The target is a class I cytochrome c from Piscirickettsiaceae.

Target sequence: MKLLVLLLTSLNLVACSSKDNLFEVNDPTKRWYSSNDVKTGQHLFKQHCAVCHGEEAQGVVTDWKQPLVDGHYPAPPLNGTAHAWHHSLNGLNRTILQGGIPLGGTMPAFKNKLTPEERLQAIAYFQSFWSNKIYQAWLERGGLKNDR

Starting nanobody binder, numbered sequentially along its chain: EVQLVESGGGLVQPGGSLTLSCAASGFTFRVYPMAWYRQAPGKKRELVAGISFLGITDYMDSVKGRFTISRDNAKNSVYLQMNSLRAEDTAVYYCATDTDEENIGPEDFENFDLWGQGTLVTVSS

Structure prediction before any mutation:
Amino acid sequence: MKLLVLLLTSLNLVACSSKDNLFEVNDPTKRWYSSNDVKTGQHLFKQHCAVCHGEEAQGVVTDWKQPLVDGHYPAPPLNGTAHAWHHSLNGLNRTILQGGIPLGGTMPAFKNKLTPEERLQAIAYFQSFWSNKIYQAWLERGGLKNDR
Amino acid sequence: EVQLVESGGGLVQPGGSLTLSCAASGFTFRVYPMAWYRQAPGKKRELVAGISFLGITDYMDSVKGRFTISRDNAKNSVYLQMNSLRAEDTAVYYCATDTDEENIGPEDFENFDLWGQGTLVTVSS
């Protein structure tokens, strides 16, 4: 009892021939990132980002919209409660790569600290806190489009 | 060293099939788009098929349903399965990507800066 199981497994391969990608562009429950991206991203985020953004991307100050004593703004939350979802995936990548200092902010550049894959994984981690409603709004704004 | 190396070109009869391969090295393959271009003698180079880092594909109209682009991130490779080949598919085929870290994951396949040497496909009766 025998070889019939192998025939059933080959029939299941026909169902896998949908040839669609692992995510669905308009489905906020089928996100661009894997669970491994989030797991690796959590480690990277805690090491490089959490001191300013909070360990769960919630921010570290109560009123992030008010400047600090030195006139600089604190790091905003990245968990979907602030404005991170207004930026495309590649826009978020550029911000991590270049930092905020050229634009008058205080975020350092991570070009020499994080690889391209590690930057995407850090983004995956903080996006994992976005509600499906926020993630869907992000997709509708072109979150996965090239914004050059 | 950063490079793309195509293989699998050759002579095939109309209606035949070929699989092209492109091996990438020296960069983080997984996060970059890949594309196949072709150039026939006396013609402009044209996009044949592209695949994003997320696996979203795009095809020129004349190859839809005949050609399939795929990628294998574990092998740092991109493939073009070409079926139902026609004489007009005769060209040098090039693998390409954009290595600009500011533009990882683009959805358009223009302005690529890294190209392979090309592999010749000849479809002849």

The structures and the effect of every change are inferred from computer predictions, not measured.

## Variant 1: G105V and E107M

In the binder's CDR3 loop, G105 has no steady partner, and E107 only grazes target L144, K145 and N146. What do G105V and E107M do together?

They are predicted to stabilize the complex, and both carry forward. V105 lies against target N146 and R148, while M107 meets target V25 and forms a backbone hydrogen bond with N146. Added nonpolar surface may help, but contacts also rearrange elsewhere, and neither change can be credited alone.

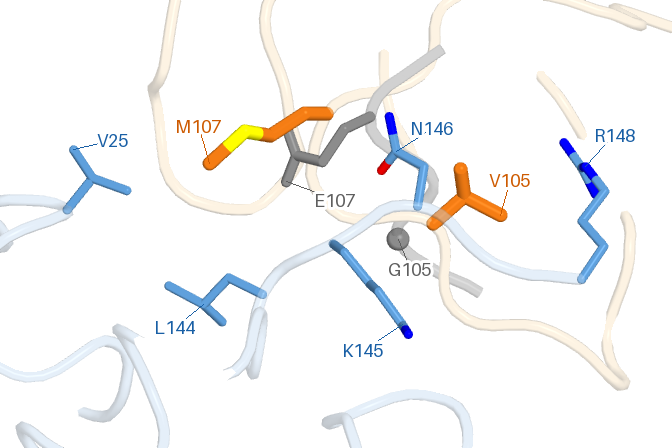
G105V and E107M are shown with old side chains in gray, new ones in orange, and target V25, L144, K145, N146 and R148 in blue. These views use one predicted model apiece and draw its polar contacts as dashes; the text goes by what most predictions agree on, which may be fewer bonds.

## Variant 2: P106S

Binder P106, also in CDR3, rests on target L144. How does P106S compare with the running best?

It is expected to enhance affinity and becomes the running best. S106 hydrogen-bonds to target N146, and the pose shifts, with binder F53 regaining contact with target W32 while some salt bridges are lost. The new hydrogen bond and a backbone freed from proline's constraint may both contribute.

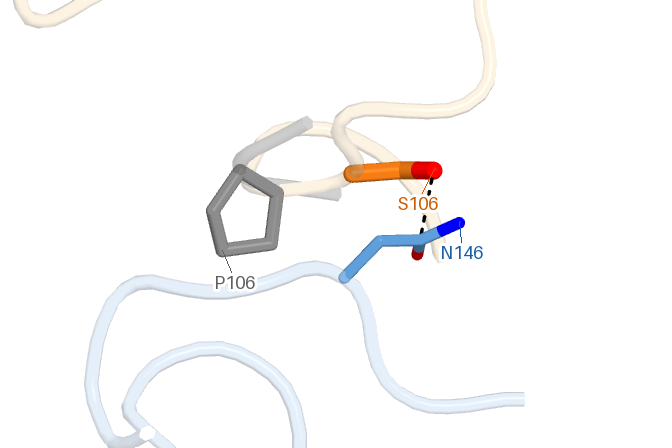
P106S appears beside target N146, with the old binder laid onto the new pose.

## Variant 3: T28Y

In CDR1, binder T28 sits against target E117. What follows from the larger side chain of T28Y?

The change is predicted to destabilize the complex, so threonine stays. Y28 hardly reaches E117, although binder V31 gains contact with target P116. The bulky ring probably fits this spot less well than a compact side chain.

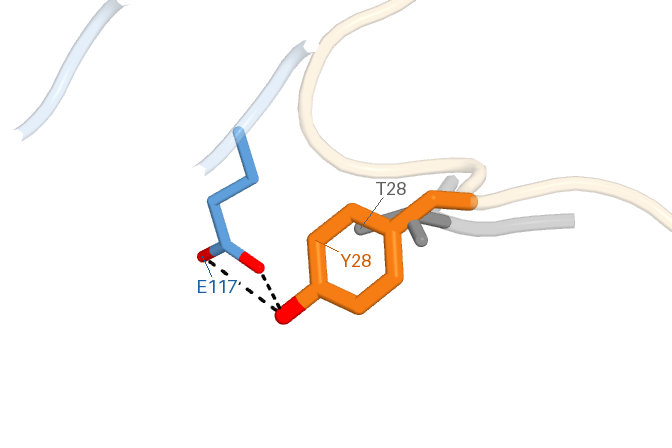
T28Y is shown beside target E117.

## Variant 4: Y32M

Binder Y32, in CDR1, just brushes target P116. Does Y32M make a difference?

It is expected to reduce affinity and is dropped. M32 has no lasting contact with the target. Aromatic rings often pair well with proline, so even a light touch may be useful, or the ring may help shape the loop.

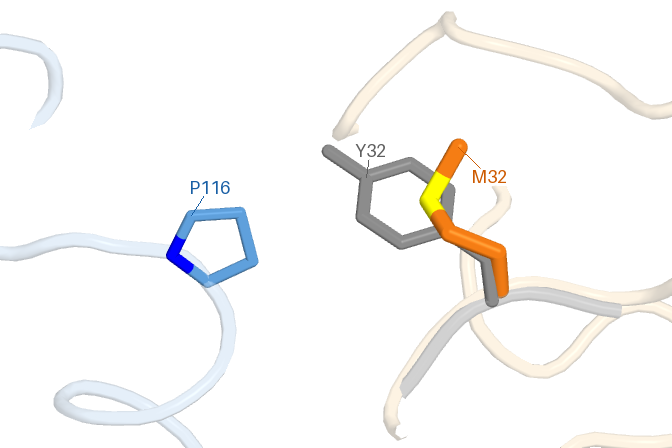
Y32M is shown near target P116.

## Variant 5: S106F

Binder S106 forms a hydrogen bond with target N146. What happens when S106F replaces its hydroxyl with a ring?

The prediction is a destabilized complex, and serine remains. F106 lies against target N146 and D147 without the hydrogen bond. A nonpolar ring seems a poor exchange for a hydroxyl beside these polar residues.

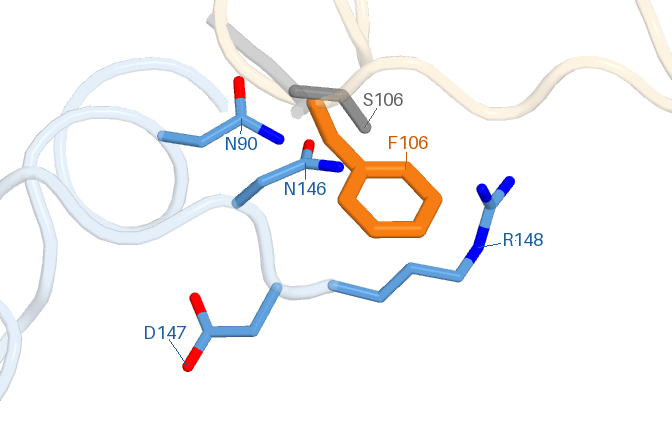
S106F is shown with target N90, N146, D147 and R148.

## Variant 6: Y32T

Y32T puts a small polar side chain where the binder's tyrosine skims target P116. How does it fare?

Reduced affinity is expected, so the running best stands. T32 makes no steady contact, and binder T28 loses its hold on target E117. Since methionine also does worse, the ring itself may help position CDR1.

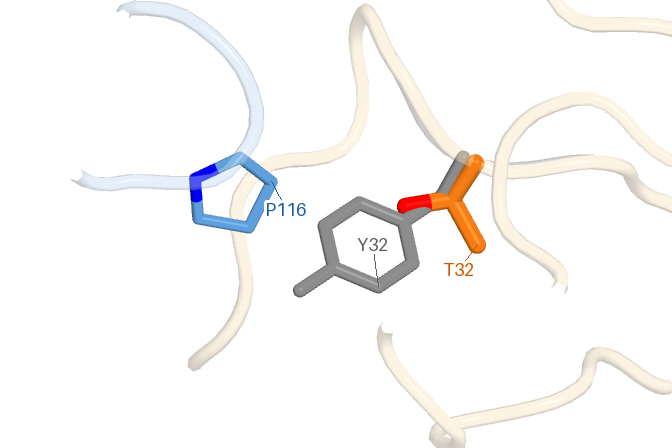
Y32T is shown near target P116.

## Variant 7: F53Y

In CDR2, binder F53 nestles against target W32, L89 and L120. What is the effect of the extra hydroxyl in F53Y?

It is predicted to destabilize the complex and is not kept. Y53 still meets W32 and L120 but loses L89, and contacts change in the other loops, with binder D108 coming close to the like charge of target D147. This hydrophobic patch probably has little use for a polar tip.

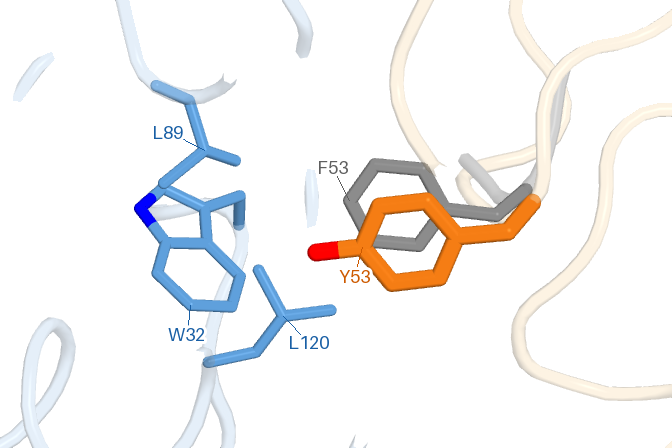
F53Y is shown among target W32, L89 and L120.

## Variant 8: I56S, S106T and D108G

Binder I56, in CDR2, touches target F23 and V25. In CDR3, S106 hydrogen-bonds to target N146, and D108 forms a salt bridge with target R148. What comes of combining I56S, S106T and D108G?

Affinity is expected to fall sharply, and all three are discarded. T106 keeps the hydrogen bond, but S56 loses the hydrophobic contacts and G108 gives up the salt bridge, only grazing N146. Either loss could matter, and this variant cannot separate the changes.

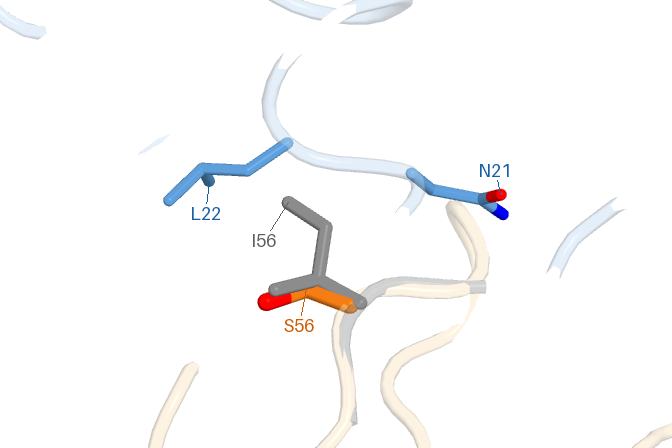
I56S is shown near target N21 and L22, with the old binder laid onto the new pose.

## Variant 9: L54K

Binder L54, in CDR2, lies against target F23, W32 and L144. How does the complex respond to L54K?

It is predicted to be strongly destabilized, and the change is rejected. The binder can no longer be placed reliably, so no new contacts can be described. A likely cause is the cost of burying a charge among nonpolar side chains.

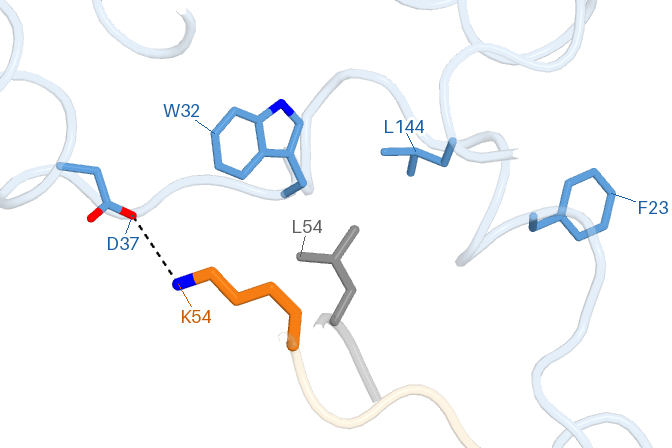
L54K is shown with target F23, W32, D37 and L144.

## Variant 10: I104H

In CDR3, binder I104 contacts the target's helical residues N93, P116 and L120. What does the more polar I104H do?

This change is expected to enhance affinity and joins the running best. H104 keeps P116 and L120 but no longer rests on N93, and binder M107 and D108 lose packing against target N146 and R148, respectively. These contacts do not explain the gain, though a polar ring may suit this partly polar surface.

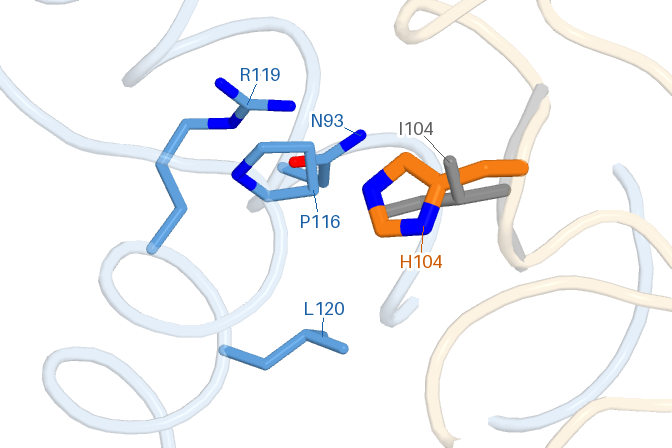
I104H is shown with target N93, P116, R119 and L120.

## Variant 11: D108L

Binder D108 now has no steady partner on the target. What happens with the nonpolar replacement D108L?

The variant is predicted to destabilize the complex, so aspartate stays. L108 lies against target N146 and R148 and makes a backbone hydrogen bond with N146. The added contacts do not account for the result, but losing a negative charge near R148 might.

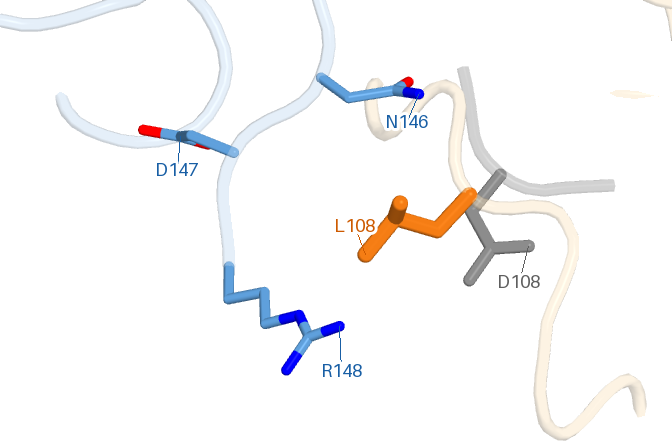
D108L is shown with target N146, D147 and R148.

## Variant 12: T28V and Y32F

In the running best, binder T28 rests on target E117 and binder Y32 on target P116. What is the result of removing both hydroxyls with T28V and Y32F?

Predicted affinity is essentially unchanged, and neither change is adopted. V28 and F32 keep the same partners. Shape appears to matter more than the hydroxyls here, although opposing effects could cancel.

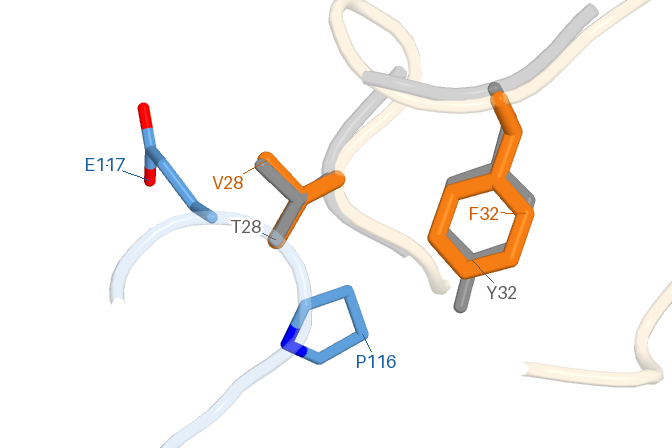
T28V and Y32F are shown with target P116 and E117.

## Variant 13: E101M

Binder E101, in CDR3, forms a salt bridge with target R119, makes a backbone hydrogen bond with target N93, and touches target L97 and P116. How does E101M fare?

A large reduction in affinity is expected, and glutamate is retained. M101 trades those contacts for a backbone hydrogen bond with R119, and binder H104 loses target L120. The charge pair probably anchors this stretch of the loop.

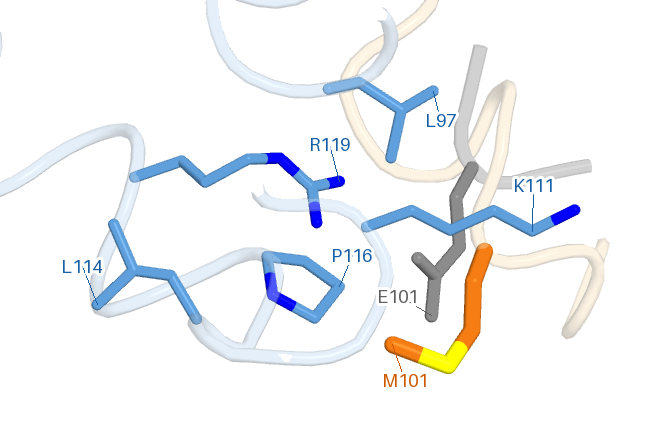
E101M is shown with target L97, K111, L114, P116 and R119.

## Variant 14: T28L

Binder T28 still leans on target E117. What does T28L bring?

It is predicted to destabilize the complex severely and is set aside. L28 also touches E117, so the contacts leave the drop unexplained. With tyrosine disfavored and valine tolerated alongside Y32F, the position may prefer a small side chain branched close to the backbone.

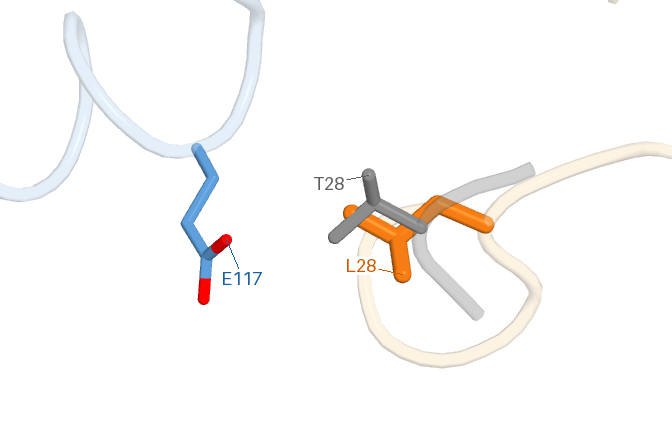
T28L is shown beside target E117.

## Variant 15: M107S and D113N

In CDR3, binder M107 now lies along target K145, while binder D113 has no steady target contact. What do M107S and D113N do together?

The pair is expected to reduce affinity, leaving the running best as it is. S107 only brushes target N146, and N113 finds no partner. Losing methionine's packing is a plausible cause, but an indirect effect of D113N cannot be excluded.

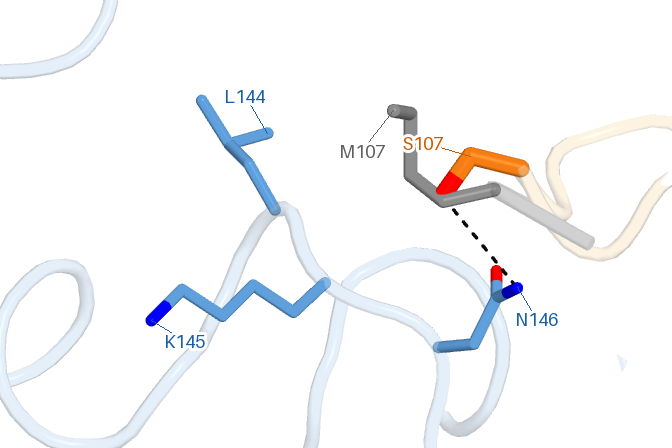
M107S is shown with target L144, K145 and N146.

## Variant 16: Y32I, H104T and S106N

Binder Y32 touches target P116, binder H104 touches target P116 and L120, and binder S106 now just grazes target N90. What follows from Y32I, H104T and S106N?

Together they are predicted to destabilize the complex, and none is kept. N106 hydrogen-bonds to target N146, but I32 loses P116 and T104 loses L120. Removing the two rings may outweigh the new bond, though the individual effects are unknown.

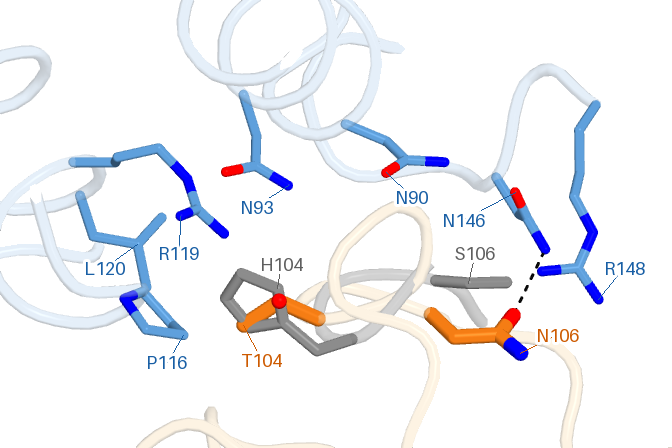
H104T and S106N are shown with target residues including N90, P116, L120 and N146.

## Variant 17: L54I, D98I and E102Y

Binder L54 contacts target F23, W32 and L144, while binder D98, in CDR3, has no steady partner. Binder E102 touches target L97, hydrogen-bonds to target Q98 and makes a backbone hydrogen bond with target R94. How do L54I, D98I and E102Y compare with the running best?

Enhanced affinity is expected, and all three carry forward. I54 keeps the same partners, and I98 still has none. Y102 retains the backbone bond and, though the bond to Q98 is gone, spreads across R94, L97 and Q98. That broader packing is a possible explanation, but no single change can be given the credit.

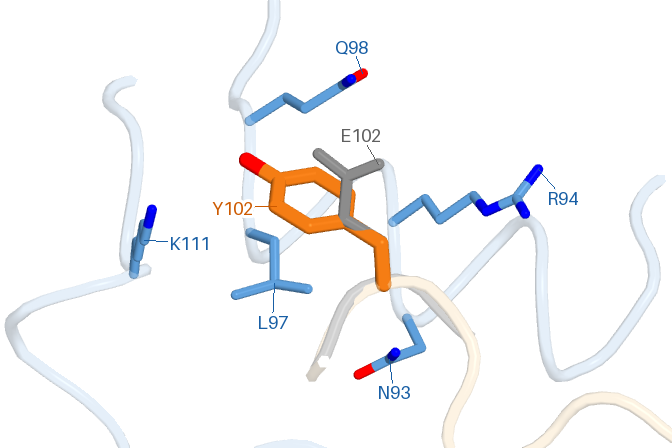
E102Y is shown with target N93, R94, L97, Q98 and K111.

## The resulting design

Variant 17 is the best overall. It carries L54I, D98I, E102Y, I104H, G105V, P106S and E107M, and is predicted to form a far more stable complex than the starting nanobody, with a confidently modelled interface.

Final sequence: EVQLVESGGGLVQPGGSLTLSCAASGFTFRVYPMAWYRQAPGKKRELVAGISFIGITDYMDSVKGRFTISRDNAKNSVYLQMNSLRAEDTAVYYCATITDEYNHVSMDFENFDLWGQGTLVTVSS

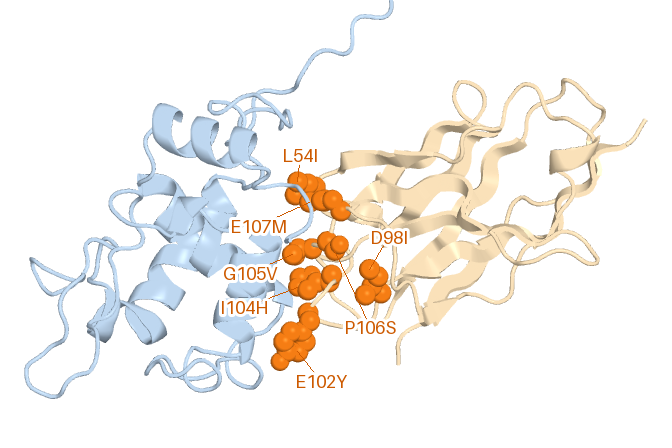
The whole final complex is shown with the target in pale blue, the binder in pale orange, and side chains that differ from the start as orange spheres.

## What this target wants

In the binder's CDR2, the predictions favor nonpolar side chains at positions 53, 54 and 56, covering target F23, V25, W32, L89, L120 and L144. In CDR1, they favor a compact residue at 28 against target E117 and an aromatic ring at 32 against target P116. Binder R30 forms salt bridges with target D37 and E117, and binder V31 adds packing, though neither is varied.

In CDR3, the favored design pairs binder E101 with target R119, to which binder H104 also hydrogen-bonds in the final model. Binder Y102 covers the target helix around L97, binder V105 ends up against target N90 and L120, and binder S106 and M107 engage the target loop at K145 and N146. Histidine at 104 and serine at 106 have support from single changes, whereas the other gains come in groups.

The predictions argue against a hydroxyl on binder F53, lysine at 54, larger side chains at 28, loss of the ring at 32, phenylalanine at 106, and nonpolar replacements for the acids at 101 and 108. They favor matching each patch's shape and polarity over simply adding contacts.